The target is the UPF0102 protein DCG72_05110 from a Gammaproteobacteria bacterium, and the binder is a 94-residue helical minibinder.

Target sequence: MYLKPNHRGKISEDRASRWLQQRGYSLIASNYHCRFGEIDLIATKAFLLVFCEVKQRRSNRFGTPAAQVDRRKKSRIIKTAQHFLMHNPKFAPYHIRFDLISFGLESRWIEGAFFEEDLIPE

Starting binder: MEEKLFEIRAELFEKLFERLKKNKYKNPDEILDDFEEVVAAVLKENGVRNVSKARRLMRKYAEKVVEDENVELRFFLVFRIAFAQFLQSLLEEQ

Here is the predicted structure of the unmutated complex.
């Protein structure tokens, strides 16, 4: 059986997966979906579970810092991660981190781009 | 030390998931009461006596959760955050 690429998003996710593995992470899941949203990659290392969003940038734009995931997108990712934890109980006691990996002119990996607490109003 | 705290967290969430599967809750207070009972049992089994601080943190975060979705998921968030803060405070106090 052979694999064929479906689109650019798959290529970027494959690059991000290899980068995570090079840093010692083990991949748990890709393209996790539920009614709240989706998470591109889920990986683990020691007692840490990382939920990773992967972006492919189209241009050489400035001003795209780690904090540029909008509030609604953060909410969907955090809720999707909690859905994952509830359906995969062995990971429930893990510490969790939300990362952003973007590709373009520069490749960037931002650890801890946002936090589970960001879902709590205040 | 870190491995022990992980084991305590693992036991807690195992029992919480058993309660979520087993029980049908009519309101958020029933969820909070049931989870508080589980937390107290797990802490006692592991030699932790200051259950009231854990209870206070759970209630603090439960009051901040906005009703808009699955109540069980919101309480899961609350207990993840509150329990993590509680365990961190134990490490700092000795």
């Amino acid at each position: 059986m052979y694999l064929k690429p479906n689109h650019r998003g798959k290529i970027s996710e494959d690059r991000a997966s290899r980068w995570l593995q090079q840093r010692g992470y083990s991949l748990i899941a890709s393209n996790y979906h539920c009614r709240f949203g989706e998470i591109d990659l889920i990986a683990t290392k020691a007692f840490l579970l990382v939920f990773c969003e992967v972006k492919q940038r189209r241009s050489n734009r400035f001003g795209t810092p780690a904090a540029q995931v909008d509030r609604r997108k953060k909410s969907r990712i955090i809720k999707t991660a909690q859905h994952f934890l509830m359906h995969n109980p062995k990971f429930a006691p893990y510490h969790i981190r939300f990362d952003l990996i973007s590709f373009g002119l520069e490749s960037r990996w931002i650890e801890g781009a946002f936090f589970e607490e960001d879902l709590i109003p205040e | 030390m870190e491995e022990k705290l992980f084991e305590i967290r693992a036991e807690l969430f195992e029992k919480l998931f058993e309660r979520l599967k087993k029980n049908k809750y009519k309101n958020p207070d029933e969820i909070l009461d049931d989870f508080e009972e589980v937390v107290a049992a797990v802490l006692k089994e592991n030699g932790v006596r200051n259950v009231s601080k854990a209870r206070r943190l759970m209630r603090k975060y439960a009051e901040k959760v906005v009703e808009d979705e699955n109540v069980e998921l919101r309480f899961f968030l609350v207990f993840r955050i509150a329990f993590a803060q509680f365990l961190q405070s134990l490490l700092e106090e000795q």

The site on the target includes a helical face bearing K79, Q82, L85 and M86, the stretch from P89 to I96, the loop residues R35, F36 and F47, and an acidic and hydrophobic segment from E116 to P121. The binder's helix 1 lies around target P93, helix 3 reaches target I120, and helix 4 runs from target F36 to E117.

All structures here are computed, and so is every judgment of whether a mutation strengthens, weakens or preserves binding; nothing is measured. Each round starts from the working design, the best so far, and only improvements are carried forward.

Problem: If you tried Y61M/K64E/E69L/L77K in the binder, what outcome for binding would you anticipate?

Solution: A large predicted decline. In the working design, Y61 and K64 rest against target I120, E69 grazes target F36, and L77 meets target Q82, E116 and L119. The mutant cannot be placed reliably on the target. Putting a charge beside target L119 may be costly, but no single mutation can be blamed.

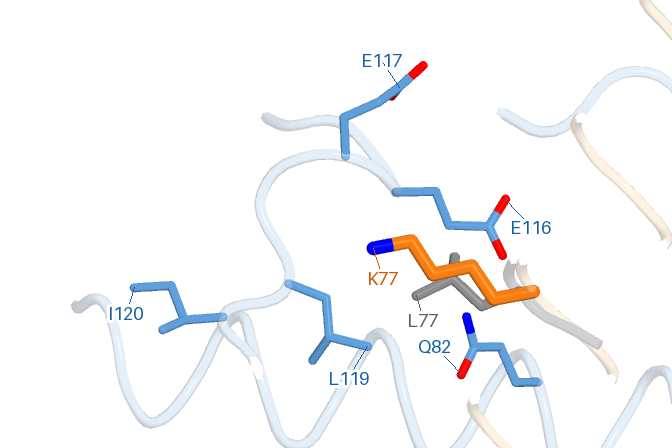
Binder L77K near target Q82, E116 and L119, with the old side chain gray, the new one orange and the target's residues blue. Dashes in these pictures mark polar contacts in a single prediction; the description keeps to bonds found in a majority of the models.

Problem: Would A10K/Y61F/L73R/R80I be considered an affinity-maturing change?

Solution: No, predicted affinity erodes, and no dependable complex emerges. Beforehand, binder A10 touches target P93, Y61 touches I120, and L73 lies against F36, Q82 and M86. Binder R80 hydrogen-bonds to the backbone of target A92 and Y94 and forms a salt bridge with E116. Isoleucine can make neither kind of bond, which plausibly contributes.

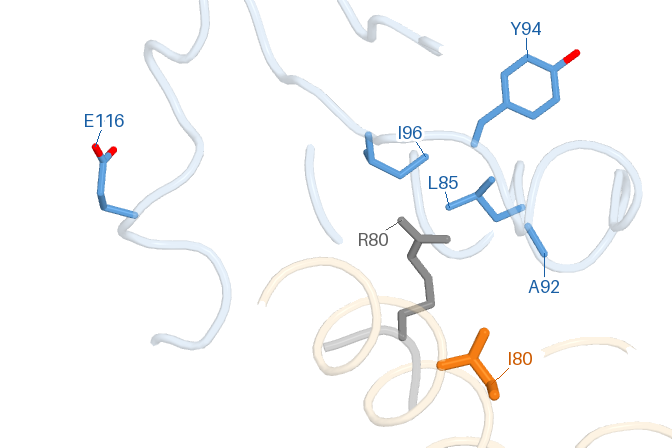
Binder R80I with target L85, A92, Y94 and E116.

Problem: Would V65L/N70D/L73I/A84K disrupt binding to the target?

Solution: No, it enhances predicted binding and becomes the working design. In helix 3, L65 reaches target I120, where valine had no stable contact. In the following loop, N70 only brushed target R35, whereas D70 forms a salt bridge with it and leans on F36. In helix 4, I73 keeps leucine's partners and adds target K79 and H83, while K84 gains a salt bridge to target E117. Complementary charges and fuller packing may both help, though their shares cannot be separated.

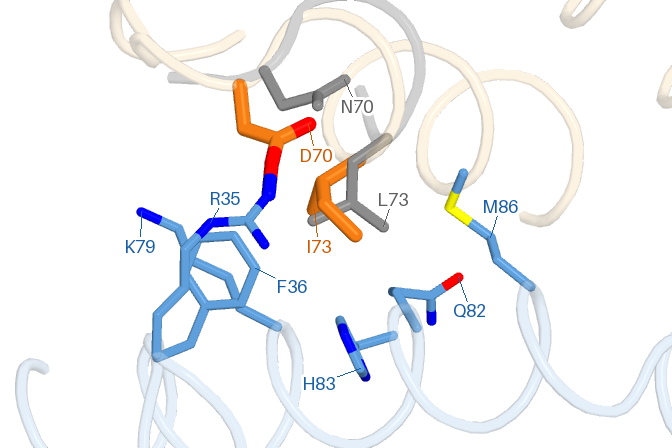
Binder L73I/N70D with target R35, F36, K79, Q82, H83 and M86.

Problem: What would you anticipate for binding if you tried A10K/D68E?

Solution: A predicted improvement, and both mutations join the working design. Binder K10 sits against target P93, as alanine did. The loop residue E68 keeps aspartate's salt bridge to target K79 and now packs against it too, perhaps thanks to its extra methylene, while binder I73 loses touch with target M86. Either mutation could supply the gain.

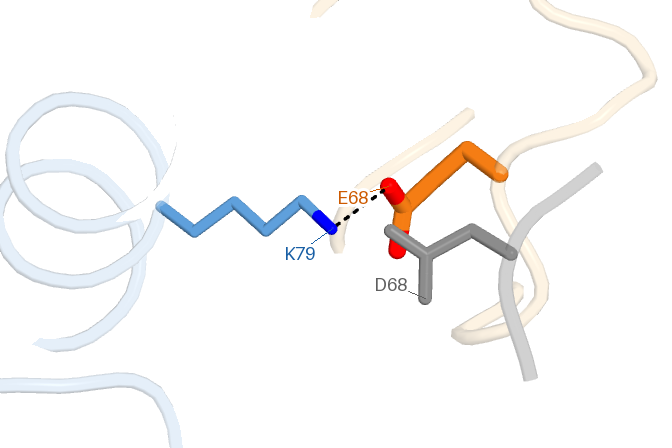
Binder D68E beside target K79.

Problem: Would F6M/R9Q/I73K/R80I count as affinity maturation?

Solution: No, predicted affinity falls steeply, leaving no trustworthy bound arrangement. In the working design, F6 nestles among target F47, P93 and Y94, R9 hydrogen-bonds to target H95 and the P93 backbone, and I73 meets target F36 and Q82. Altering all these while removing the polar bonds of binder R80 probably weakens helices 1 and 4 as binding surfaces together.

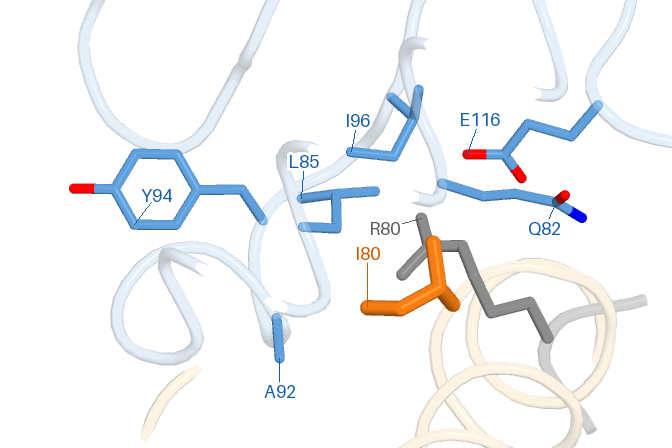
Binder R80I amid target Q82, A92, I96 and E116.

Problem: Would I81L disrupt binding?

Solution: No, modelled binding looks undisturbed, and the working design keeps I81. Either isomer at this helix 4 position lies against target E116, E117 and I120, suggesting that the exact branching matters little. Binder E68 loses its packing against target K79 without evident cost.

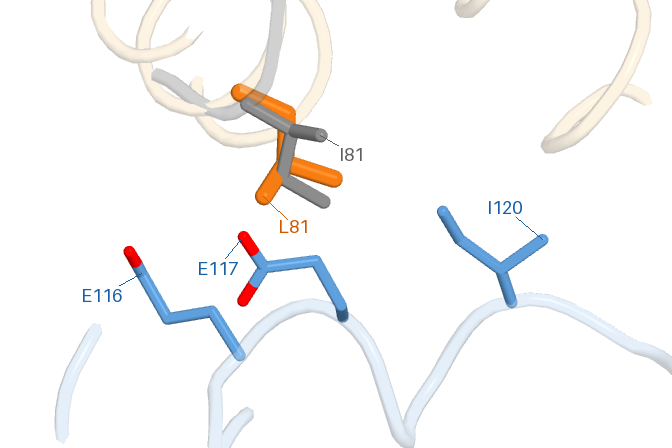
Binder I81L with target E116, E117 and I120.

Problem: If you tried F6W/F13L/E68W/R80H, what outcome would you expect?

Solution: A large decline in predicted binding, with the binder's placement unresolved. Binder F6 and F13 normally flank target P93, and resizing both may spoil that fit. Tryptophan at 68 cannot form a salt bridge with target K79, and histidine at 80, shorter than arginine and mostly neutral, is an unlikely partner for target E116.

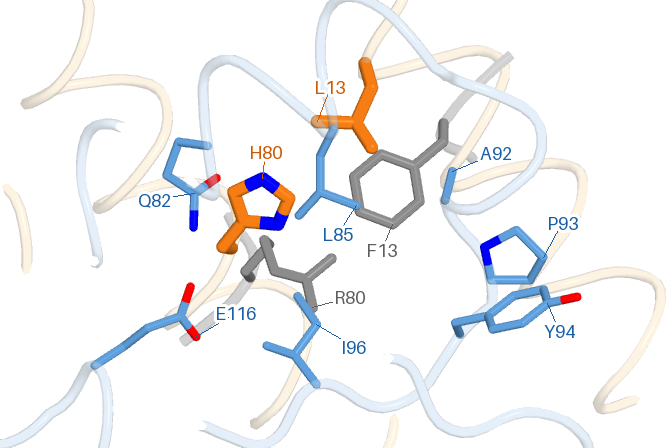
Binder R80H/F13L near target A92, P93, Y94 and E116.

Problem: Is K10Q/Y61F/I73E/I81M an affinity-maturing change?

Solution: No, computed affinity erodes severely, and there is no reliable complex to inspect. Before mutation, binder K10 touches target P93, while Y61 and I81 both touch target I120. The sharpest chemical change is I73E, which puts a carboxylate where a hydrophobic side chain met target F36. It is a reasonable suspect, though it is not tested alone.

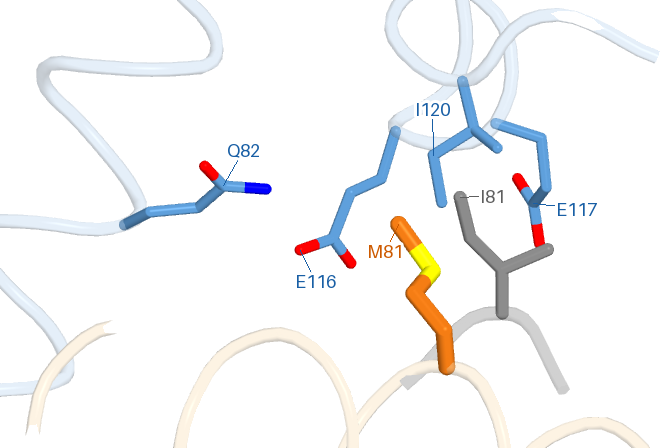
Binder I81M with target Q82, E116, E117 and I120.

Problem: Would K10H/L65V/D70S/L77M disrupt binding to the target?

Solution: Yes, predicted binding is badly disrupted. Binder H10 still meets target P93, but the shorter V65 lets go of target L119 and I120. Binder S70 merely skims target R35 and F36, without the salt bridge, and M77 retains target Q82 and L119 but loses E116. These losses probably add up.

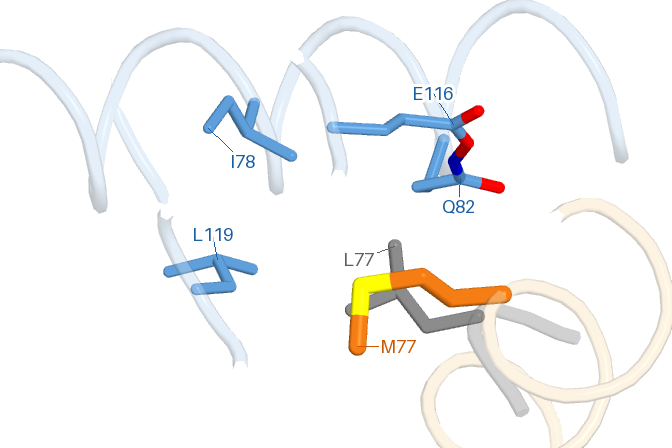
Binder L77M near target I78, Q82, E116 and L119.

Problem: What outcome would you anticipate from R74A in the binder?

Solution: A decline in predicted binding. Neither side chain at this helix 4 position holds a lasting contact with the target. Nearby, target M86 loses binder E72 and gains I73, an exchange that does not clearly explain the result.

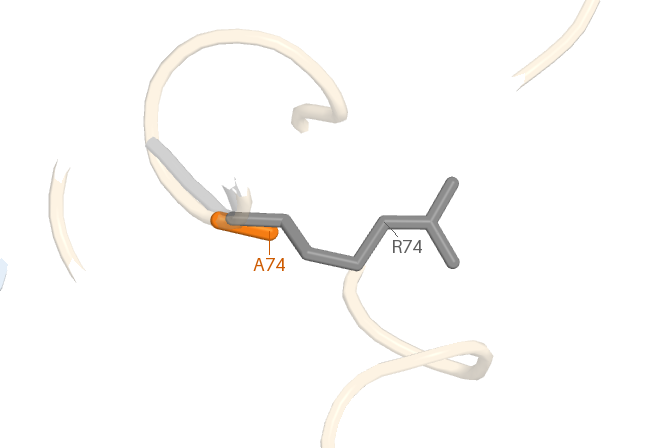
Binder R74A, with no target residue close enough to draw.

Problem: Would R80Y be considered affinity-maturing?

Solution: No, it lowers predicted affinity. Tyrosine still packs against target I96 and E116, but arginine's salt bridge to E116 and hydrogen bond to the A92 backbone disappear. Binder L77 also loses target E116, while I73 gains target K79. Because this mutation stands alone, it suggests that bulk cannot replace arginine's charged, hydrogen-bonding tip.

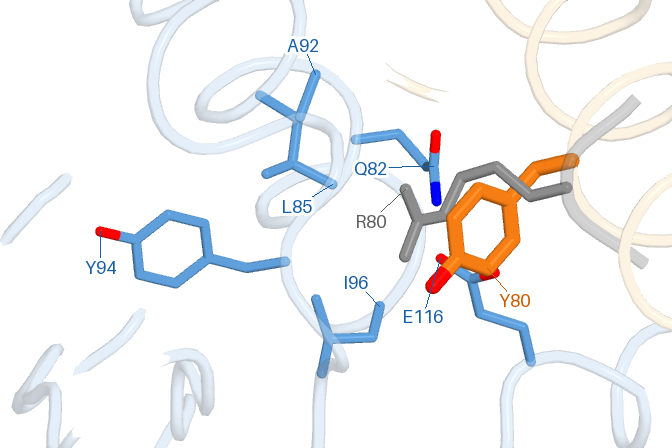
Binder R80Y among target A92, Y94, I96 and E116.

Problem: Would R9Q/F13H/K64N/I81M interfere with binding?

Solution: Yes, predicted binding suffers greatly, and no convincing docked position remains. In the working design, R9 bonds to target P93 and H95, F13 covers target A92 and P93, and K64 and I81 touch target I120. Shorter side chains at 9 and 64 may fail to reach, and histidine may be too polar for the patch beneath 13.

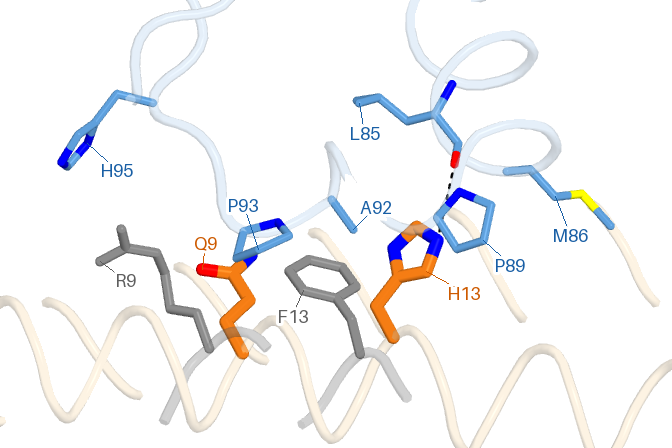
Binder F13H/R9Q near target P89, A92, P93 and H95.

Problem: If you tried E18K/I81L, how would you expect binding to respond?

Solution: Essentially no change is predicted, so neither mutation is kept. Position 18 in helix 1 has no persistent target partner with either charge. Binder L81 again preserves the contacts with target E116, E117 and I120, although L77 slips off target Q82.

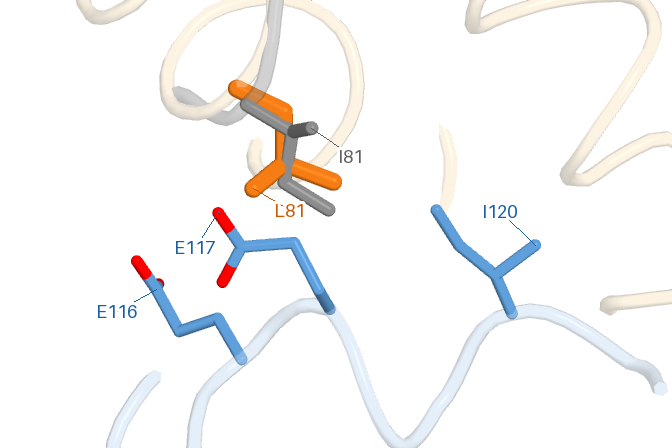
Binder I81L beside target E116, E117 and I120.

Problem: Would S52L/Q88E mature the binder's affinity?

Solution: No, predicted affinity stays flat, and the working design stands. Neither position engages the target steadily before or after mutation, so the added hydrophobic surface in helix 3 and the new negative charge presumably find nothing to act on.

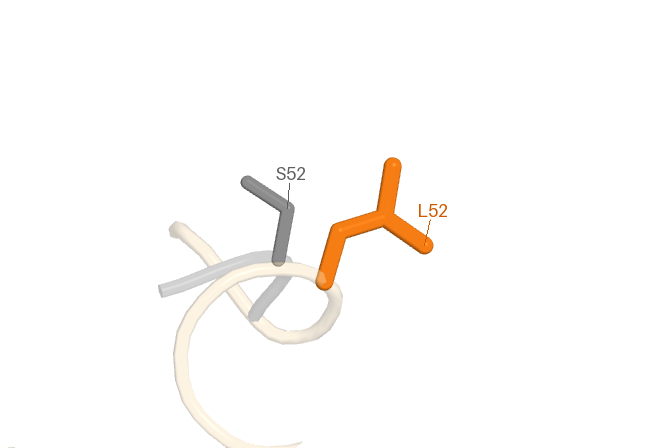
Binder S52L, with no target residue within drawing range.

Problem: Would L43M disrupt binding to the target?

Solution: No, it enhances predicted binding, and M43 enters the working design. This helix 2 position has no stable target contact as either residue. Elsewhere, binder E2 gains a hydrogen bond to target H95, and L65 loses target I120. Flexible methionine might adjust how the helices sit together, but the contacts do not establish a cause.

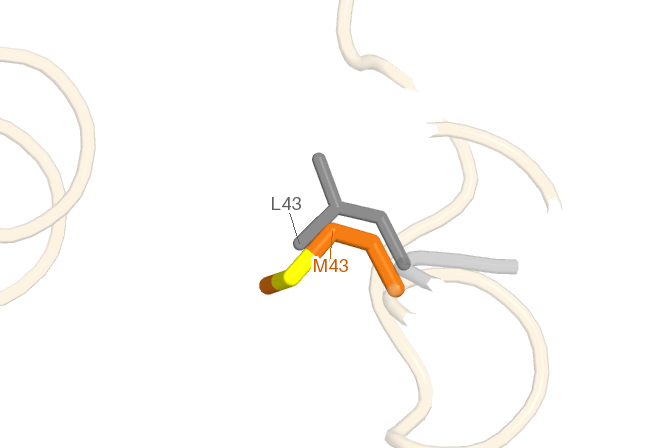
Binder L43M, with no target residue near enough to show.

Problem: What would you anticipate from F6Y/D70M/E72F/F76L?

Solution: A large predicted decline. Binder Y6 keeps target F47, P93 and Y94, but M70 gives up the salt bridge to target R35 while retaining F36. In helix 4, F72 scarcely reaches target M86, where glutamate packed, and L76 holds M86 but loses Q82 and L85. Binder R9 also parts from target H95. The missing charge pair and thinner packing are likely contributors.

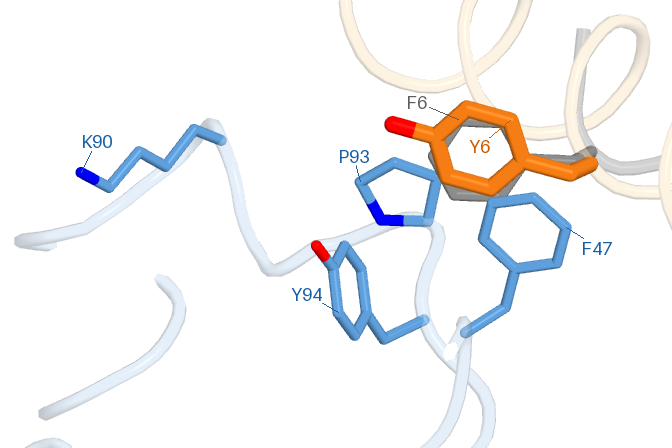
Binder F6Y with target F47, K90, P93 and Y94.

Problem: With M43 in place, would I81L be an affinity-maturing change?

Solution: No, computed affinity stays about level, and I81 remains. Leucine still meets target E116, E117 and I120. Binder L65 regains target I120, while L77 loses Q82, and R80 loses its bond to the target Y94 backbone and its packing against E116. These shifts seem to be minor or to cancel.

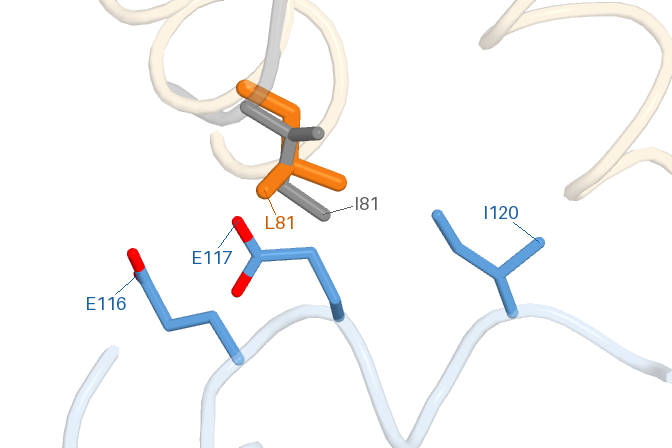
Binder I81L alongside target E116, E117 and I120.

Problem: Would E2R/F6V/K10L/F17L disrupt binding?

Solution: Yes, modelled binding is severely disrupted. Along helix 1, R2 lacks glutamate's hydrogen bond to target H95, and V6 loses target Y94. Binder L10 leaves target P93 and only grazes P89 and K90, while L17 brushes target M86 where phenylalanine covered M86, P89 and A92. Binder R9 also loses target H95, and F13 shifts from target P93 to P89. Shrinking the aromatic side chains may help unseat the helix.

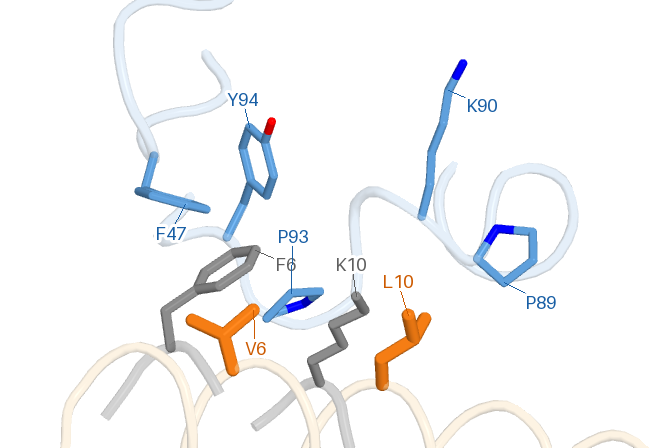
Binder F6V/K10L near target F47, P89, K90, P93 and Y94.

The best design overall is the working design from the L43M round. It carries A10K/L43M/V65L/D68E/N70D/L73I/A84K and is predicted, with a confidently modelled interface, to bind far better than the start.

Final binder: MEEKLFEIRKELFEKLFERLKKNKYKNPDEILDDFEEVVAAVMKENGVRNVSKARRLMRKYAEKLVEEEDVEIRFFLVFRIAFKQFLQSLLEEQ

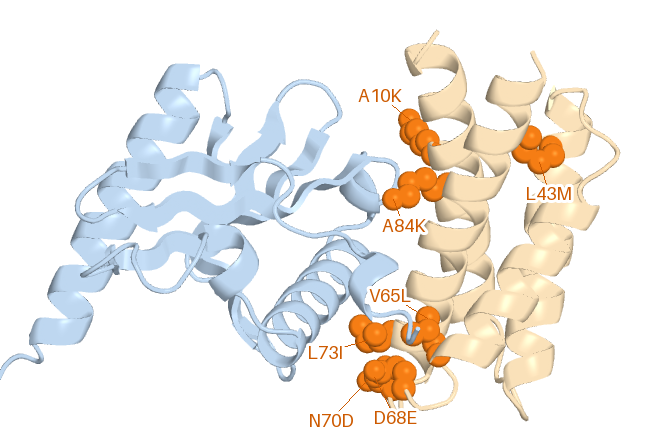
The whole final complex, with the target pale blue, the binder pale orange and the side chains that differ from the start as orange spheres.

Against this target, the predictions favor an arginine at binder position 80, bonding to target E116 and the backbone of A92 and Y94, with hydrophobic neighbours along helix 4. Binder I73 meets target F36, F76 covers L85 and M86, L77 meets L119, and either isoleucine or leucine at 81 joins binder Y61 and K64 on target I120. On helix 1, they favor aromatic F6, F13 and F17 over the surface around target P89 and P93, with R9 supplying hydrogen bonds.

Around this core they favor complementary charges: binder E68 for target K79, D70 for R35 and K84 for E117. Binder K10 and L65 also accompany predicted gains, though support for these and most other positions comes from grouped mutations. Single mutations favor M43 over leucine and R74 over alanine, so residues without a steady target contact also deserve care. The predictions argue against replacing R80, shrinking the interface phenylalanines, putting charges at 73 or 77, and removing the acidic side chains at 68 and 70.